User: The target is a GTP cyclohydrolase II domain-containing protein from the Agrobacterium tumefaciens complex.

Target sequence: MAHVRGKDKNMSAKSDPGSHYTVTEVVRDVEIENSIGTFSAACIRVKANNETTDHLAFYKSIGVPLTLRIQSGCVLGHVFGDNECDCKAQLDKSLRYIHSQNEGMVIYTPSHDARGRGIYSKLQIYRTRQERCIDSAAACRETGVPFDTRDFSQFSSILGVFDVKSVALLGRSAAKAKALIEAGISVVSSVPL

Starting minibinder: MSPAEKVRNYITLLKMYYPEETELIATAEKVLKEGDPEAIKVMLEHLKAVIDNLIGDDDDDDQ

Here is the predicted structure of the unmutated complex.
Amino acid sequence: MAHVRGKDKNMSAKSDPGSHYTVTEVVRDVEIENSIGTFSAACIRVKANNETTDHLAFYKSIGVPLTLRIQSGCVLGHVFGDNECDCKAQLDKSLRYIHSQNEGMVIYTPSHDARGRGIYSKLQIYRTRQERCIDSAAACRETGVPFDTRDFSQFSSILGVFDVKSVALLGRSAAKAKALIEAGISVVSSVPL
Amino acid sequence: MSPAEKVRNYITLLKMYYPEETELIATAEKVLKEGDPEAIKVMLEHLKAVIDNLIGDDDDDDQ
């Protein structure tokens, strides 16, 4: 009789194929002064599935719950002032808010630009939108690219660097809230930006 | 985080983002109050699926 995995009651022990994120390197508590104020900064390096991504955190005191903004990168909006998105205003409001409270953190994730598809794909989608007069979701369907490839589950590992188990989110994103809860982080509130 | 704690957090999520889901919220609160561990685990899986279906392009990050 062959060794039978099916006789074992470890179906729940079978690993799901989901991502396993490991924080590999951290540079933290670097002082950065900008036009809003002085922040502590960190870079948190995360590895999964042979890929390494860097996340930038700008923070003040770490409260309980932590006031948290998870900010996807947006080079067009944050650097080039693209009028198509509100992402620069969202980042500015988040930084001003945590500065005014002297508490909280913004985590900026460059790899989440264009919902994880990257800048090249973003311009392809913008071109399709302009040629066809349709929205981004429709343009992704026509070109066969996924609308959103972001994985928010890694943020529990990033928050673990700061011993955070409970957050108050800045902005309204049920997807971010759900991912945090699934990964064992309490989400106690959502504060509009 | 225990299954009961996750259910509690999902109820909070529903109240924050989908307050119109009054029947689901009330049912989940009742399951949590009654405290049957198996019923809580079943409710947790139900909430995950329903919330996935409710989530759309309501992310406040822009393209």

How does this design sit on the target?

Expert: All structures and outcomes here are computed, not measured. The binder has 63 residues, and every higher number belongs to the target.

On the binder's first helix, K6 and N9 hydrogen-bond to the target backbone, Y10 and L13 rest against K178 and I181, and Y17 lies between the R172 loop and S190. The third helix brings I51, D52 and I55 against K178. An acidic tail reaches toward the target's basic R69, R150 and K176.

User: The first step changes D to L at position 59 and Q to Y at position 63. In the tail, D59 grazes R172, S173 and K176, and Q63 touches R115. Can this variant out-bind the start?

Expert: No, it is predicted to tie, so the start remains the incumbent, the design each step builds on. L59 meets F147, and Y63 keeps R115 while hydrogen-bonding to A114's backbone, with no apparent net benefit.

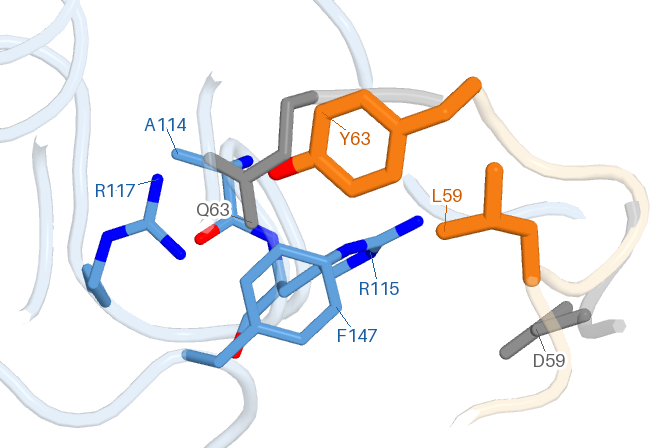
Substitutions at 59 and 63 near target A114, R115 and F147, with old side chains gray, new ones orange and target residues blue. Throughout, dashed lines are the polar contacts of just the one model drawn; the text goes by what most predictions agree on, which may be fewer bonds.

User: Does binding survive D to A at positions 52 and 59 intact? D52 forms a salt bridge with K178, while D59 only brushes the target.

Expert: Yes, intact in the prediction, and the incumbent stays. A52 scarcely reaches K178 and A59 has no stable partner, suggesting the bridge is dispensable here.

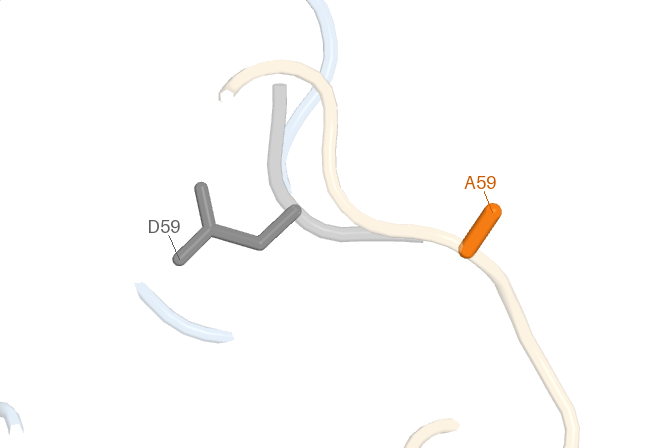
D to A at position 59, with no target residue close enough to draw.

User: Next come Y to F at position 10 and D to Q at position 61. Y10 touches K178 and I181, while D61 bridges to R69, R150 and K176 and hydrogen-bonds to S72. Does this favour binding or disfavour it?

Expert: It favours predicted binding, and both substitutions carry forward. F10 adds contact with E182, while Q61 merely grazes Q90. Losing salt bridges hardly explains a gain, though burying aspartate may have cost more than they repaid. Neither substitution can be credited alone.

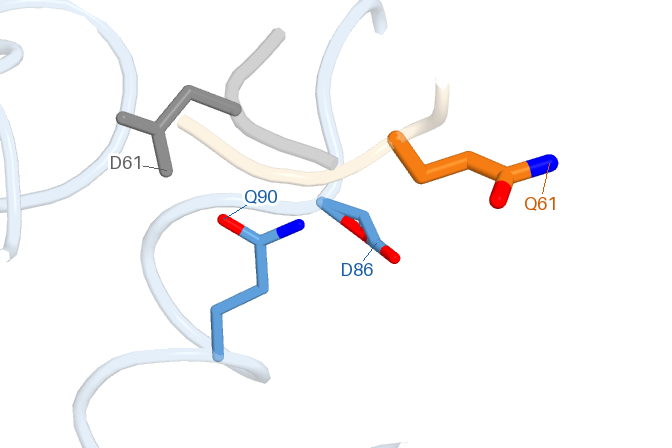
D to Q at position 61, near target D86 and Q90.

User: Would N to H at position 9 and Y to R at position 17 be worth keeping? N9 touches I181 and hydrogen-bonds to S186 and V187. Y17 lies against R172 and A174 and bonds to S173 and S190.

Expert: No, predicted binding declines sharply. H9 preserves its contacts, but R17 retains only R172, bonding to its backbone while placing like charges together. L13 and I55 also lose K178. Repulsion and the missing ring are plausible causes.

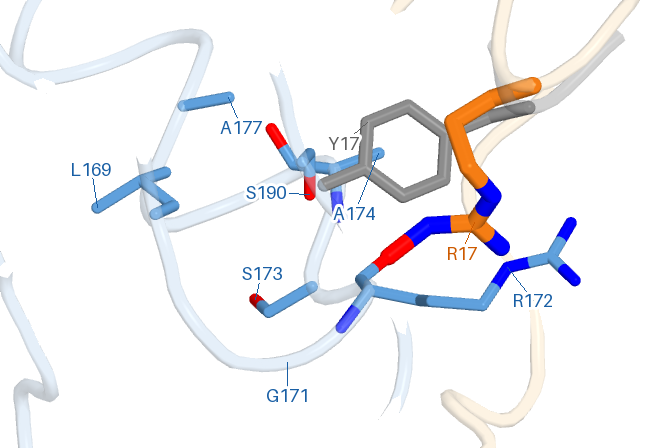
Y to R at position 17, near target R172, S173, A174 and S190.

User: K6 hydrogen-bonds to E182's backbone. Q63 now touches C87 and bonds through its backbone to S72, Q90 and K176. Can K to Y at position 6 with Q to F at position 63 out-bind the incumbent?

Expert: No, the prediction is a tie, so neither is kept. Y6 retains the bond and leans on I181 and E182. F63 retains the backbone bonds and adds C85 and R115. Contacts lost by binder M1, F10 and K48 may offset those gains.

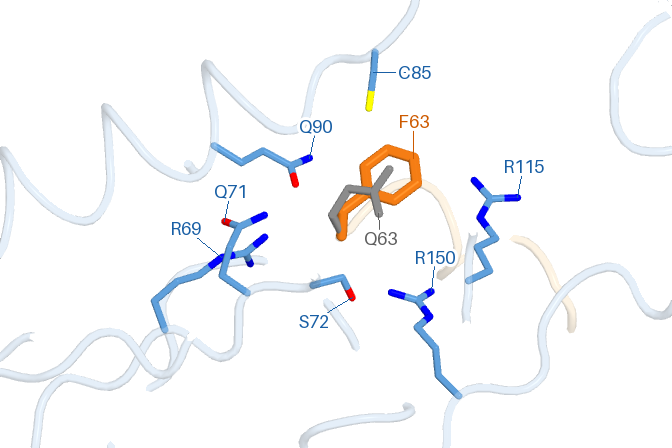
Q to F at position 63, near target S72, C85, Q90 and R115.

User: Does binding survive Q to G at position 61 and Q to F at position 63 intact? Q61 skims Q90, and Q63 makes those backbone bonds.

Expert: Yes, computed binding holds level, leaving the incumbent in place. G61 bonds to Q90 and F63 adds R150, both through the backbone, which may explain why their side chains matter little here.

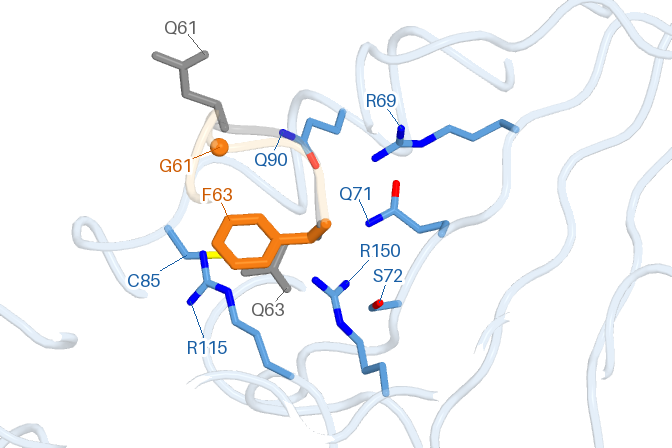
Q to G at position 61 and Q to F at position 63, near target S72, Q90 and R150.

User: Do K to I at position 6 and D to L at position 52 favour binding or disfavour it? K6 bonds to E182's backbone, and D52 pairs with K178.

Expert: They strongly disfavour it in the prediction. I6 only brushes I181, L52 only brushes K178, and M1 loses S186. Since A52 is tolerated without its bridge, and the tolerated Y6 keeps its bond, losing the E182 bond is the likelier cause.

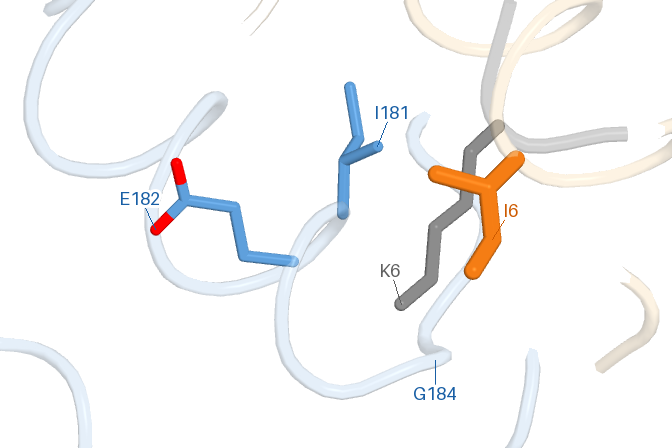
K to I at position 6, near target I181, E182 and G184.

User: Would D to N at position 60 and Q to N at position 63 be worth adopting? D60 has no stable partner, while Q63 engages S72, C87, Q90 and K176.

Expert: Yes, predicted binding improves, making this the incumbent. N60 grazes R172, and N63's backbone bonds to R69 and K176. D58 gains a salt bridge with R172, Q61 bonds to A174's backbone, and Y17 trades its S173 bond for one to R172. The benefit may come from the tail resettling.

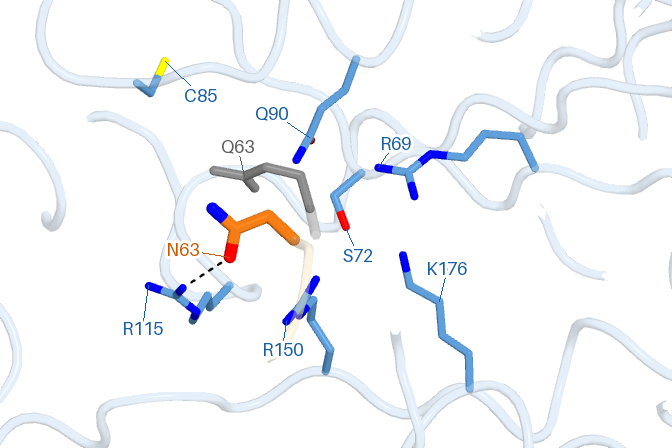
Q to N at position 63, near target R69, S72 and K176.

User: I55 rests against A174, A175 and K178, and Q61 bonds to A174. Can I to E at position 55 with Q to D at position 61 out-bind the incumbent?

Expert: No, it is predicted to fall far short. The pose shifts and E55 has no lasting contact. New salt bridges, including D61 with R150, apparently cannot make up for the lost nonpolar fit and tail contacts.

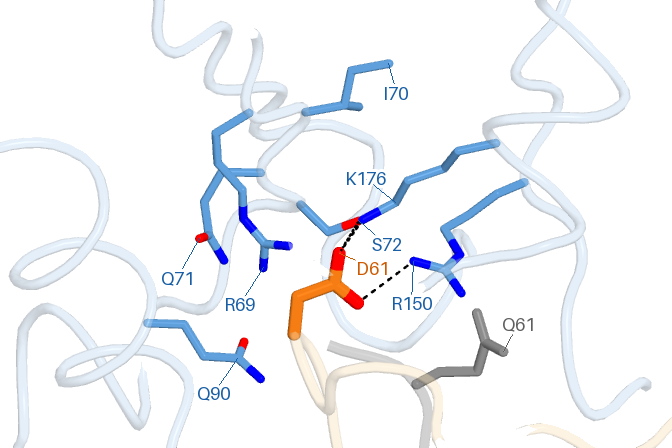
Q to D at position 61, near target R69, R150 and K176.

User: Does binding survive Y to F at position 17 and Q to M at position 61 intact? Y17 lies against R172, S173, A174 and S190, and Q61 bonds to A174.

Expert: Yes, modelled binding is about the same, and the incumbent stays. F17 covers the same residues, suggesting the ring matters more than the hydroxyl. M61 meets F147 and bonds through its backbone to R115. These and other gains may balance the links to R172 that D58 and D62 lose.

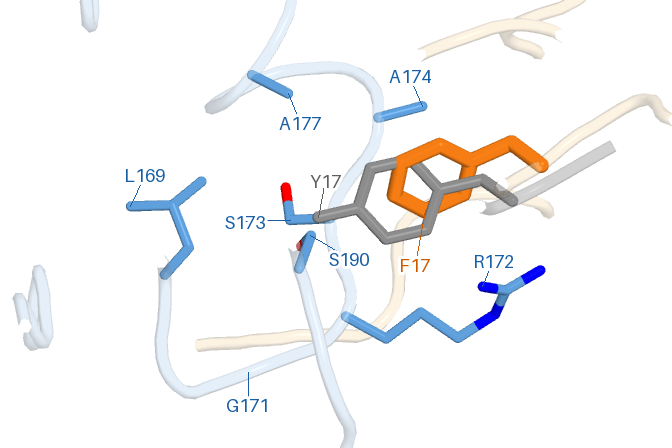
Y to F at position 17, near target R172, S173, A174 and S190.

User: Take K to Y at position 48 and Q to L at position 61. K48, on the third helix, touches E182, and Q61 has its A174 bond. Is binding favoured or disfavoured?

Expert: Heavily disfavoured, as modelled. Y48 still touches E182 but offers that acid no positive charge, and L61 just skims R115 and A175. D58 and D62 lose links to R172, perhaps with less compensation this time.

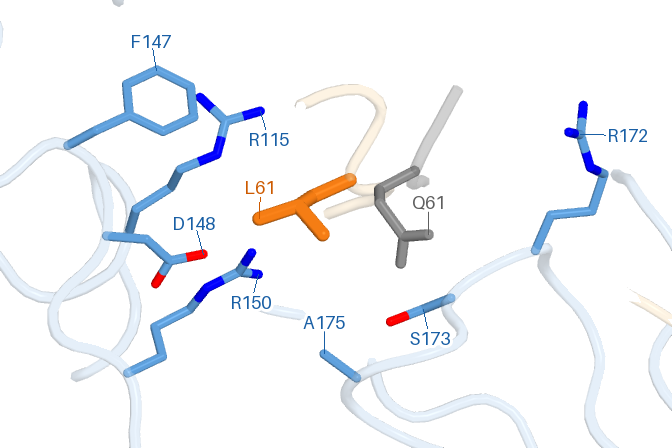
Q to L at position 61, near target R115, F147 and A175.

User: Would Q to V at position 61 and N to D at position 63 be worth keeping? Q61 bonds to A174, and N63's backbone to R69 and K176.

Expert: No, expected binding declines. V61 finds no stable partner, and D62 and D63 bridge to R69 while the tail loses links to R172. The added acid may draw the tail into a poorer arrangement.

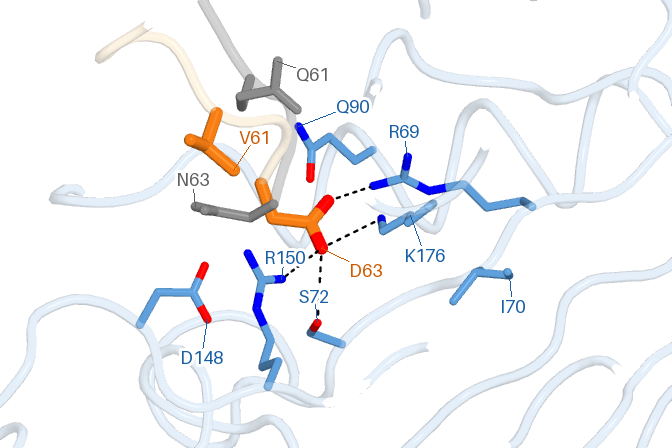
Q to V at position 61 and N to D at position 63, near target R69 and K176.

User: On the first helix, E5 has no lasting contact, and L13 nestles against A177, K178 and I181. Can E to N at position 5 with L to E at position 13 out-bind the incumbent?

Expert: No, predicted binding falls far short. No reliable pose emerges, so new contacts cannot be read. A charge forced onto a largely nonpolar patch is the likely problem, though it is not tested alone.

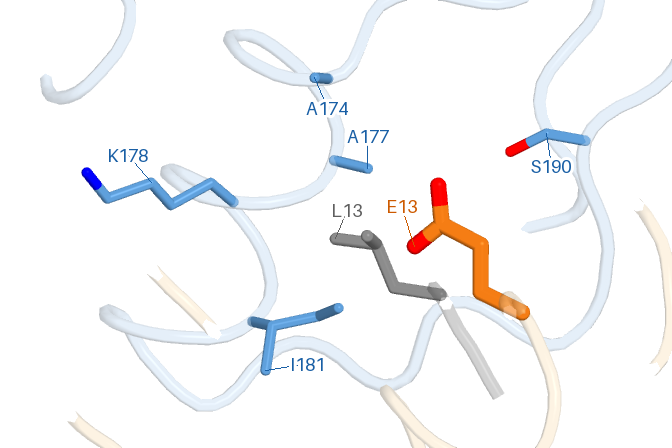
L to E at position 13, with target A177, K178 and I181.

User: Does binding survive T to Y at position 12 and Q to Y at position 61 intact? T12, on the first helix, grazes V187 and V188, and Q61 bonds to A174.

Expert: No, it weakens greatly in the prediction. Y12 has no stable partner, and Y61 meets F147. That contact seemingly fails to repay the tail's lost links to A174 and R172.

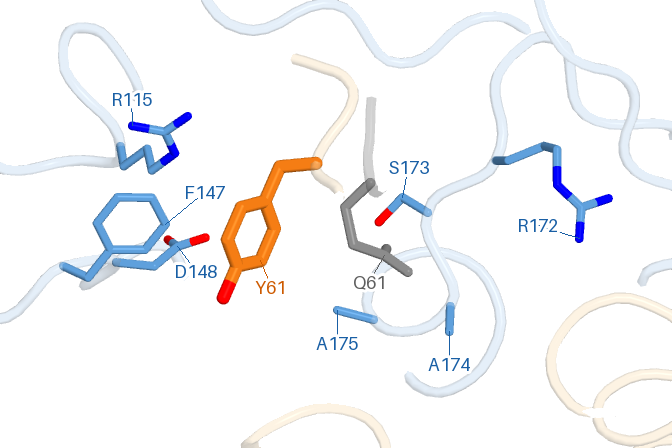
Q to Y at position 61, near target F147, R172 and A174.

User: Do Q to R at position 61 and N to L at position 63 favour binding or disfavour it? Q61 holds A174, and N63 holds R69 and K176.

Expert: They markedly disfavour computed binding. Those hydrogen bonds disappear, R61 settles nowhere, and L63 leans on R115. Arginine probably suits this basic neighbourhood poorly.

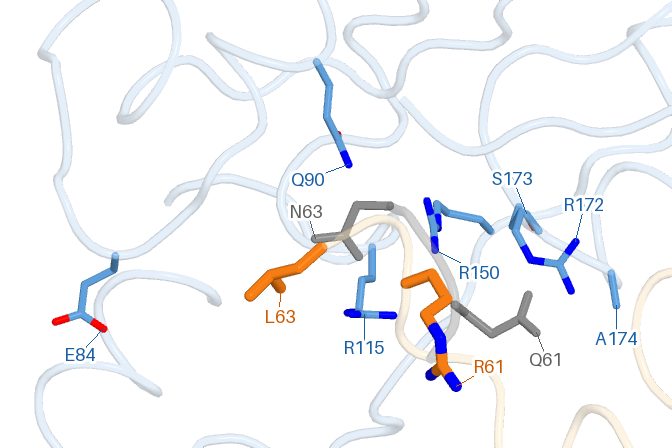
Q to R at position 61 and N to L at position 63, near target R115, R150 and R172.

User: Would D to H at position 52 and I to Y at position 55 be worth adopting? D52 pairs with K178, and I55 fits against A174, A175 and K178.

Expert: No, predicted binding drops steeply, and the binder cannot be placed with confidence. Since the D52 bridge appears dispensable, tyrosine's bulk against the target helix is the stronger suspect.

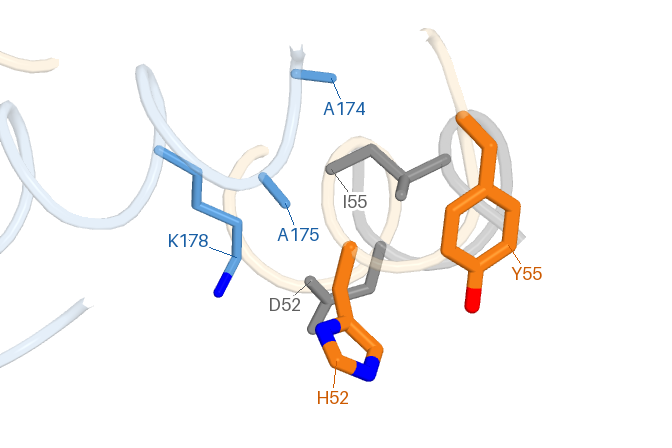
D to H at position 52 and I to Y at position 55, with target A174, A175 and K178.

User: Can E to I at position 5 with Q to A at position 61 out-bind the incumbent? E5 lacks a stable partner, and Q61 bonds to A174.

Expert: No, it falls far short in the prediction. I5 also lacks a partner, and A61 only brushes R115. K6 and N9 lose their bonds to the target backbone, which may contribute, but the contacts do not explain why that happens.

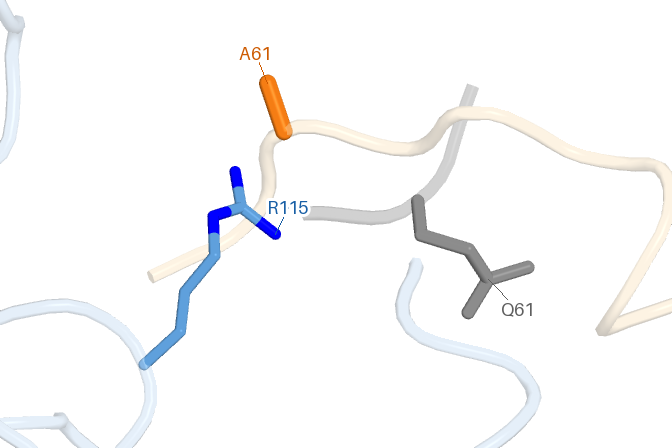
Q to A at position 61, near target R115.

User: Does binding survive T to L at position 12 and K to R at position 48 intact? T12 skims V187 and V188, and K48 touches E182.

Expert: Yes, and it is predicted to improve, so both are kept. L12 only grazes V187, whereas R48 forms a salt bridge with E182. K6 and F10 also settle against E182, and D62 bridges to R69. Arginine's longer reach plausibly helps, though its effect is not isolated.

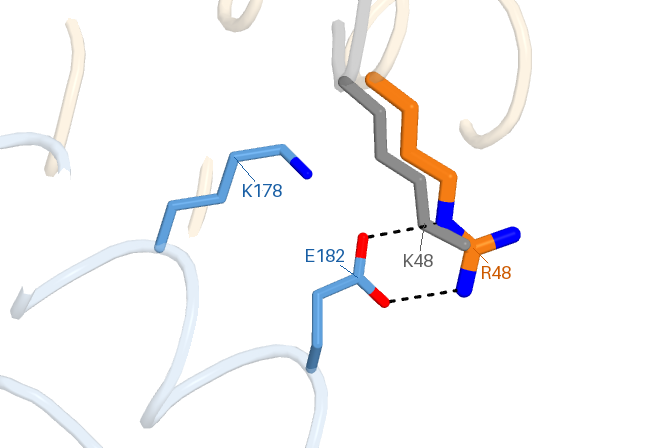
K to R at position 48, near target K178 and E182.

User: Which design is best overall?

Expert: This incumbent, predicted to bind far better than the start: MSPAEKVRNFILLLKMYYPEETELIATAEKVLKEGDPEAIKVMLEHLRAVIDNLIGDDDNQDN

It carries F10, L12, R48, N60, Q61 and N63, and its interface is modelled with confidence.

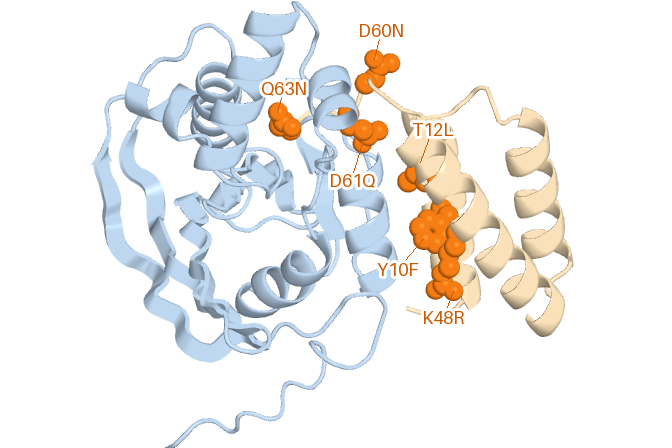
The final complex, with the target pale blue, the binder pale orange and substituted side chains as orange spheres.

User: What does this target want from a binder?

Expert: The predictions favour nonpolar side chains at binder positions 10, 13 and 55 against the target helix from A174 to E182, and an aromatic ring at 17 beside R172. Around E182, they favour a hydrogen-bond donor at 6 and arginine at 48. In the tail, they favour neutral amides at 60, 61 and 63, with D58 and D62 pairing with target R172 and R69.

Because substitutions come in pairs, individual blame is inferred. Still, the predictions argue against acids at 13 or 55, tyrosine at 55, arginine at 17 or 61, and isoleucine at 6. Once Q61 bonds to A174's backbone it is best left alone: of the replacements tried from then on, only methionine, alongside F17, maintains predicted binding.